Substitutions in a minibinder for a pyridoxamine 5'-phosphate oxidase domain protein

A proline on an accessible strand marks the binding site on this target, the pyridoxamine 5'-phosphate oxidase N-terminal domain-containing protein of Candidatus Cloacimonas sp. Here an 88-residue minibinder is altered one substitution at a time, and each variant is compared with the current lead, the best design so far. All structures and outcomes are computed predictions, not laboratory measurements.

Target sequence: MIKGYTLPAPTHMAVLSTIKDKRPSLRPMTMINQNGRLFFATGSKDAKVAQIDTNPYVECLVLQSNEHGNGYFRIAGKLHTVTDHTIKQAVADYAPFIYQYWDDVANEDFVLYELDVETCRYLKPGANLEEECR

Starting binder: GIADLNLSEQRKAARNIIRYARKEGVGNIQQLGYDPDDEPRQKADIQALKNLLNDPELSEKEKEELKKVVKAREENFEFMKDFAESLQ

The two are predicted to dock like this:
């Protein structure tokens, strides 16, 4: 999906924007990047679950900086719940920090979202203009 | 979260995190995130782990390891919280 761009892997902090009561709501979360497929893990009782159930459209900001300046990815799209046990297992094995929270991917509290990317914008550190990263 | 579990299940959760830290290193303790809408529950989960530092069923070695886990969890939580507050 985001081939040819250096989005951090296996994990990186991202700012996830959801809609809460018709207003944007932001929080830092660990984003999982498995070969360009982007995932977020959360508990079923977390407040964002109800927000995403009501409106699944989100945007993620991944900050990047280097010696040339500040840059970022802005990745927008729709979250869907991953229900396939095989996929949940593969993601947890790839990003084992998940096992700190749930020892079995079948745990009902374990919610895994995948981001269906609709747009991606990239500002290369030090550049003046965004470019499309899709 | 952990704080919602009975004490036996909390011990199991703590031992699971210790096992993770042995394998991956305490420096790789990683949070799901910080969310102001969930802050009381996120804090309660960390406190449940801290309470186990006085639990008679954990060995002294497990308590020493848990102390490092709790410290890492607290530091990660405060880092993400400070970052979130800086966005405002």

The proline is target P28. A binder loop runs alongside it, with L32 and Y34 forming backbone hydrogen bonds to target T30 and P28. The loop continues through D35, D37 and D38, which face a charged patch of target K20, R27, D46 and K48. Binder helix 1 lies against target P96 to Q100, while helix 3 covers the nonpolar target residues M13, V15, P28 and L63.

Round 1 tests D38N in the binder loop, which is predicted to be strongly deleterious. The aspartate sits near the like charge of target D46 and hydrogen-bonds to the backbone of target A47. Asparagine bonds to D46 but lets go of A47, and binder R41 loses its salt bridge to D46. These losses seem to outweigh any relief from repulsion.

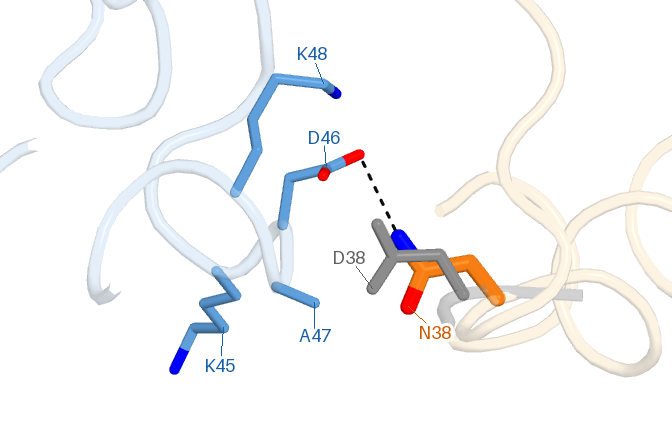
D38N, with the old side chain in gray, the new one in orange, and target K45, D46, A47 and K48 in blue. Throughout, dashed lines are the polar contacts of just the one model drawn; a bond that most other predictions lack is treated as absent in the text.

In round 2, Y20R in helix 1 is predicted to be deleterious. The tyrosine rests against target P96, F97 and Q100, whereas arginine reaches only target Y99, whose backbone loses a hydrogen bond from binder N16. A flat ring probably covers this surface better than a flexible, charged chain.

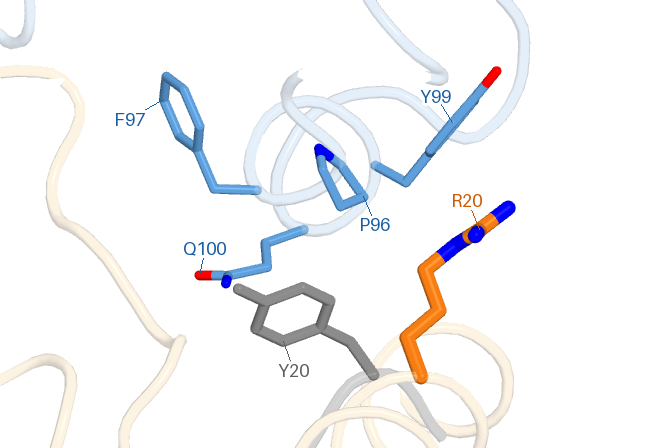
Y20R beside target P96, F97, Y99 and Q100.

Round 3 brings Q31M in the loop, and the prediction is beneficial. Methionine keeps the backbone hydrogen bond to target T30 but gives up glutamine's bond to target Y101. Elsewhere, binder R41 gains a bond to the backbone of target K45, and binder Q30 loses one to Y101. These contacts do not clearly explain the gain. The Q31M variant becomes the current lead.

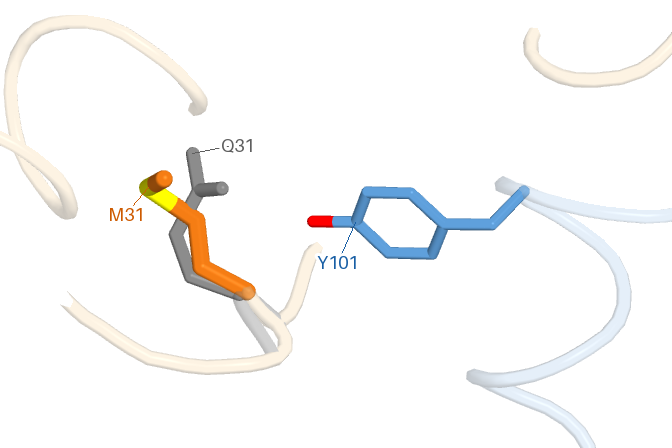
Q31M near target Y101.

M80F in helix 3, the substitution of round 4, is predicted to be strongly deleterious. Methionine touches target M13, and phenylalanine touches target P28 as well. However, binder L32 and Y34 both lose their backbone pairing with the target strand, suggesting that the rigid ring makes room for itself by displacing the loop.

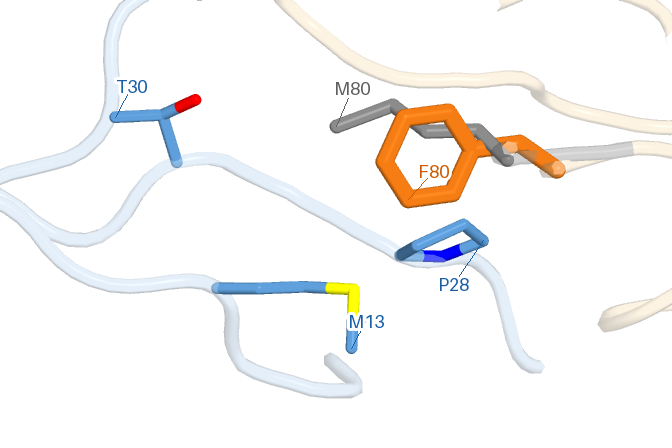
M80F with target M13, P28 and T30.

Round 5 tries M80R, also predicted to be strongly deleterious. Arginine keeps contact with target M13 and adds a hydrogen bond to target T30, while binder N16 loses its bond to target Y99. The new bond may not repay the cost of fitting a large, charged group into mostly nonpolar surroundings.

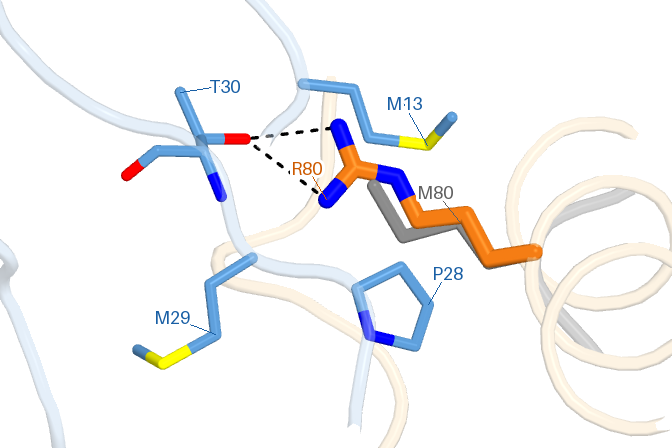
M80R among target M13, P28, M29 and T30.

For round 6, E24Y in helix 1 is predicted to be neutral. Glutamate only grazes target P96, and tyrosine lies against it more fully, but the added contact brings no clear advantage. The current lead keeps E24.

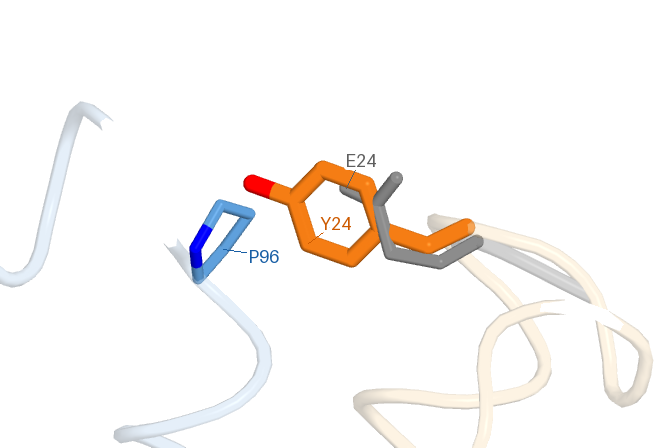
E24Y next to target P96.

Round 7 makes R41I in helix 2, with a neutral prediction. Arginine forms a salt bridge with target D46 and a hydrogen bond to the backbone of target K45, while isoleucine makes no lasting contact. R41 stays, but it appears dispensable, so its broken salt bridge alone is unlikely to explain round 1.

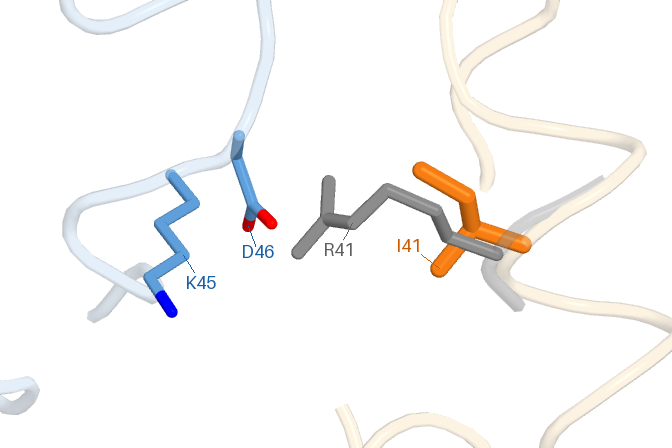
R41I with target K45 and D46.

In round 8, the loop substitution D38E is predicted to be deleterious. Glutamate preserves the charge and the hydrogen bond to the backbone of target A47, yet no longer nestles against that residue. Binder D37 and R41 also lose hydrogen bonds to target Q51 and K45, respectively. One extra methylene may be enough to shift the neighboring residues.

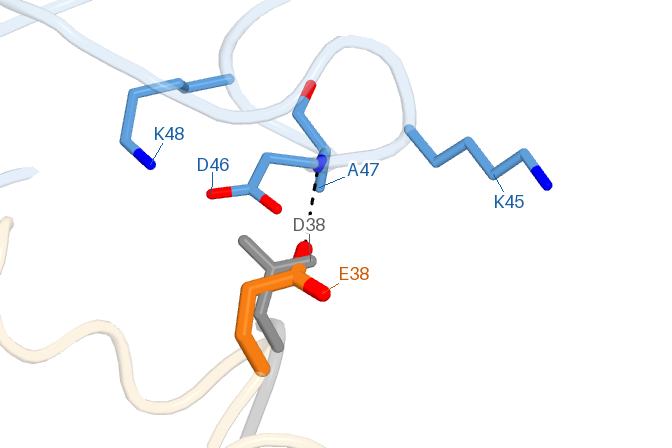
D38E facing target K45, D46, A47 and K48.

Round 9 places A84Y in helix 3 and is predicted to be beneficial. Alanine touches only target P28, whereas tyrosine spans target L26 and P28 without disturbing the loop's backbone pairing. The ring probably buries nonpolar surface that a methyl group cannot reach. The current lead now carries Q31M and A84Y.

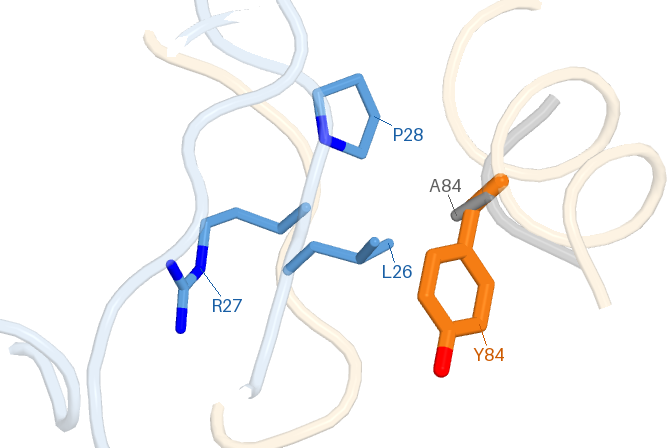
A84Y alongside target L26, R27 and P28.

N6S, in a loop near the binder's amino terminus, is predicted to be neutral in round 10. Neither asparagine nor serine makes persistent contact with the target, consistent with a position outside the interface. The substitution is not kept.

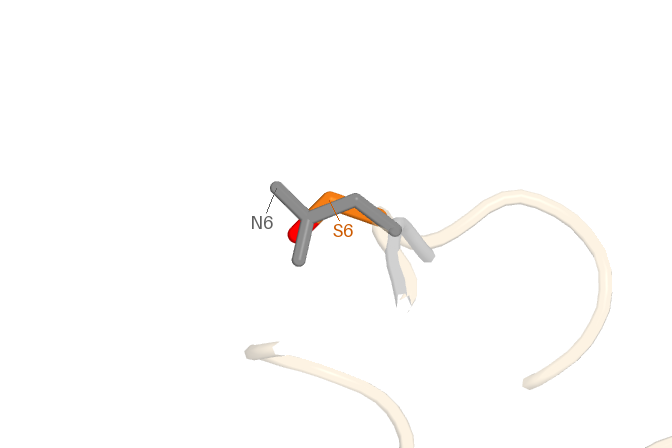
N6S, with no target residue close enough to be drawn.

Round 11 tests F79V in helix 3, and the prediction is neutral. Phenylalanine touches target M13, which the shorter valine does not steadily reach. Binder M80 and F83 also cover M13, perhaps making the contact redundant. F79 remains.

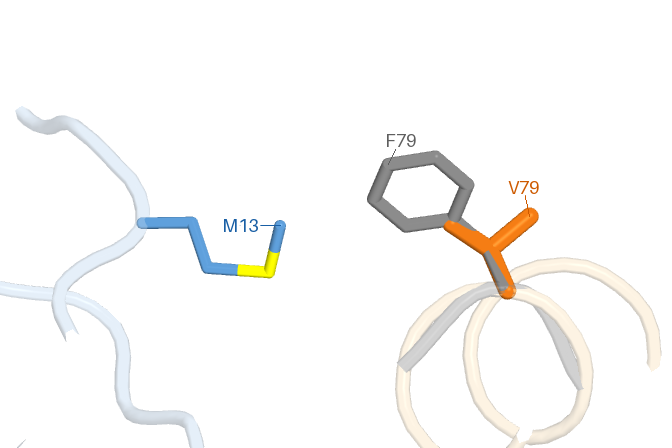
F79V near target M13.

Round 12 returns to E24Y, now alongside Y84, and it is again predicted to be neutral. Glutamate and tyrosine both rest on target P96, so a ring seems to offer nothing extra here. The current lead is unchanged.

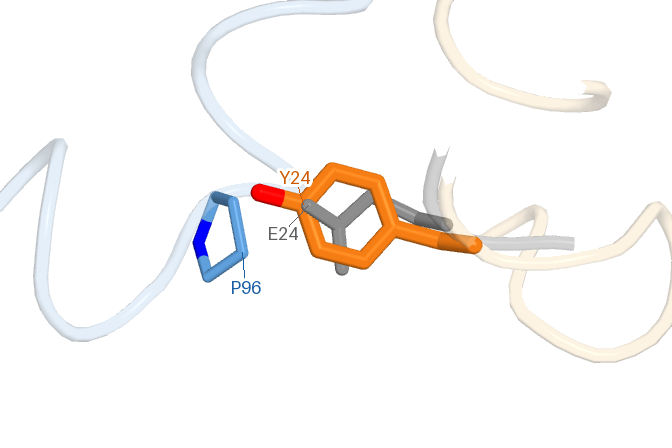
E24Y beside target P96.

In round 13, L87R in helix 3 is predicted to be deleterious. Leucine sits against target V15, while arginine leaves it and merely brushes target L63. The likely cost is a lost hydrophobic contact, with no salt bridge to compensate.

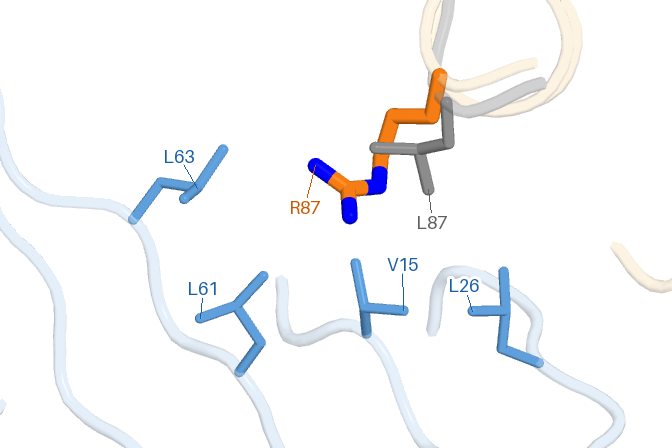
L87R among target V15, L26, L61 and L63.

Round 14 repeats D38N on the current lead, with a deleterious prediction. This time asparagine bonds to target D46 and also keeps the bond to the backbone of target A47. It still loses the close fit against A47, while binder R41 loses its salt bridge and binder L32 parts from target F97. Keeping that hydrogen bond is apparently not sufficient.

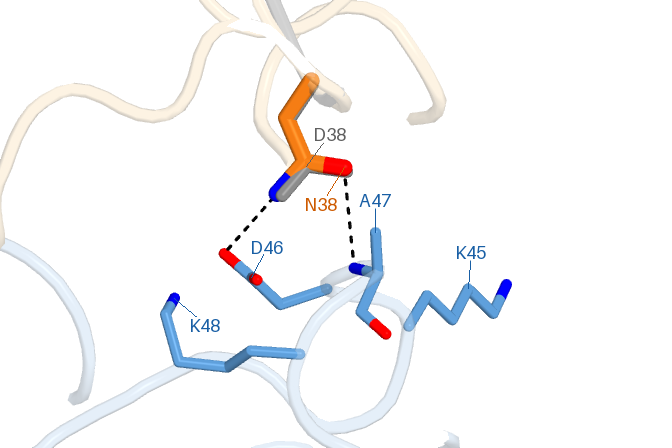
D38N with target K45, D46, A47 and K48.

The loop substitution of round 15, D35Q, is predicted to be strongly deleterious. Aspartate forms salt bridges with target R27 and K48. Glutamine stays against R27 and hydrogen-bonds to it, but can make neither bridge. Although binder D38 now pairs with K48, these basic residues seem to need a negative charge at position 35 itself.

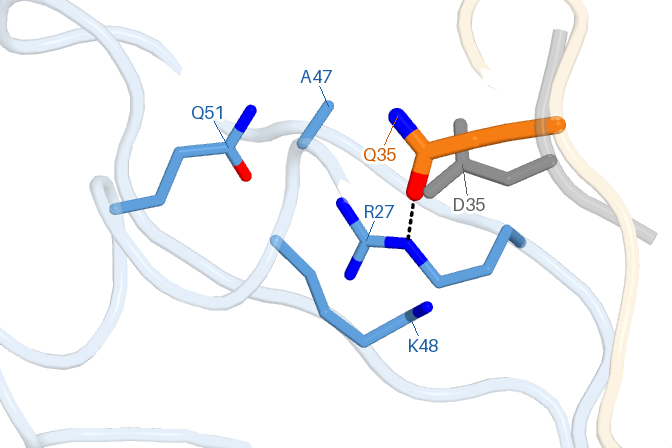
D35Q facing target R27, A47, K48 and Q51.

Round 16 tries L87F, which is predicted to be neutral. Phenylalanine keeps leucine's contact with target V15 and adds target L26. Together with round 13, this suggests that nonpolar character matters more here than size. L87 is retained.

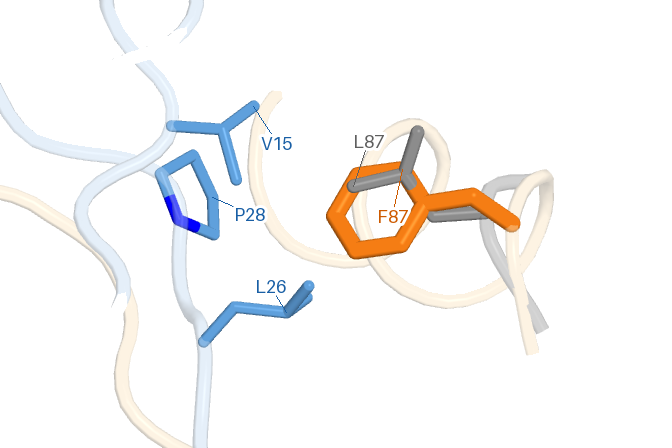
L87F beside target V15, L26 and P28.

In round 17, the prediction for D38R is strongly deleterious. Arginine turns the repulsion with target D46 into a salt bridge, but abandons target A47. Binder D37 now bonds to the A47 backbone, approaches D46 and loses its salt bridge with target K20. Matching one charge appears to pull the surrounding loop out of place.

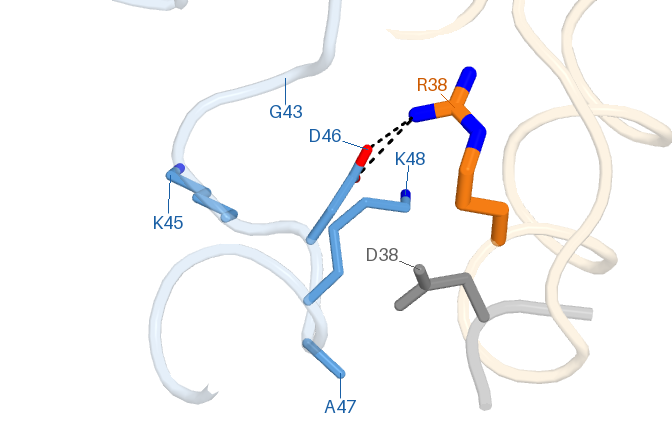
D38R with target G43, K45, D46, A47 and K48.

Round 18 makes M80T, predicted to be deleterious. Where methionine lies against target M13, threonine only skims target M13 and P28, and binder Y34 loses both its backbone bond and its packing with P28. A short, branched side chain probably leaves this space underfilled and the loop less supported.

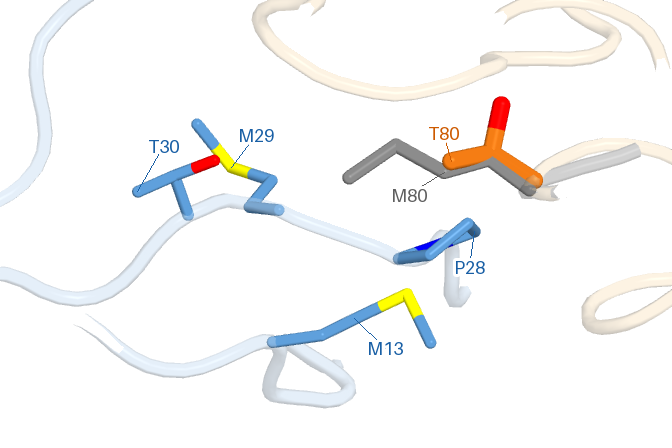
M80T among target M13, P28, M29 and T30.

The best design overall is the one from round 9, carrying Q31M and A84Y. It is predicted to be a large improvement over the start, and its interface is modelled with confidence.

Final binder: GIADLNLSEQRKAARNIIRYARKEGVGNIQMLGYDPDDEPRQKADIQALKNLLNDPELSEKEKEELKKVVKAREENFEFMKDFYESLQ

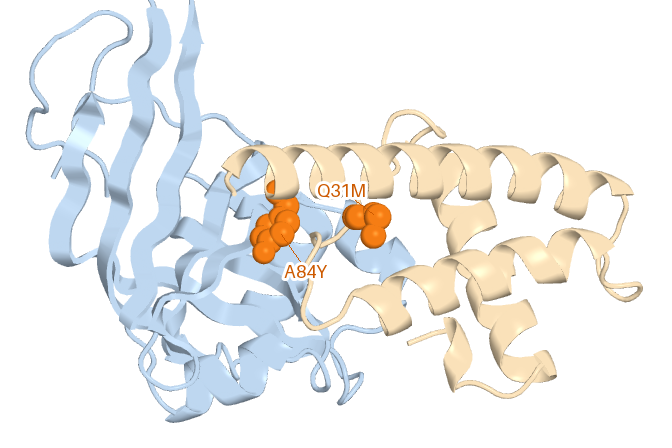
The final complex, with the target in pale blue, the binder in pale orange, and the side chains from Q31M and A84Y as orange spheres.

Against this target, the predictions favor a binder loop that pairs its backbone with target P28 and T30 through Y34 and L32, with methionine preferred to glutamine at position 31. They favor aspartate at binder position 35, bridging target R27 and K48, and also at 38, despite the nearby target D46. Asparagine, glutamate and arginine at 38 all lose the close fit against target A47 and are best avoided.

On the binder's helices, the predictions favor tyrosine at 20 over target P96 and F97, tyrosine at 84 across target L26 and P28, and leucine or phenylalanine at 87 against target V15. Position 80 suits the flexible, nonpolar methionine better than a bulkier, shorter or charged replacement. Binder positions 6, 24, 41 and 79 tolerate the substitutions tried, while L32 and F83 make broad contacts but remain untested. The predictions disfavor arginine on the nonpolar surfaces, and new contacts that come at the expense of the loop's fit along the target strand.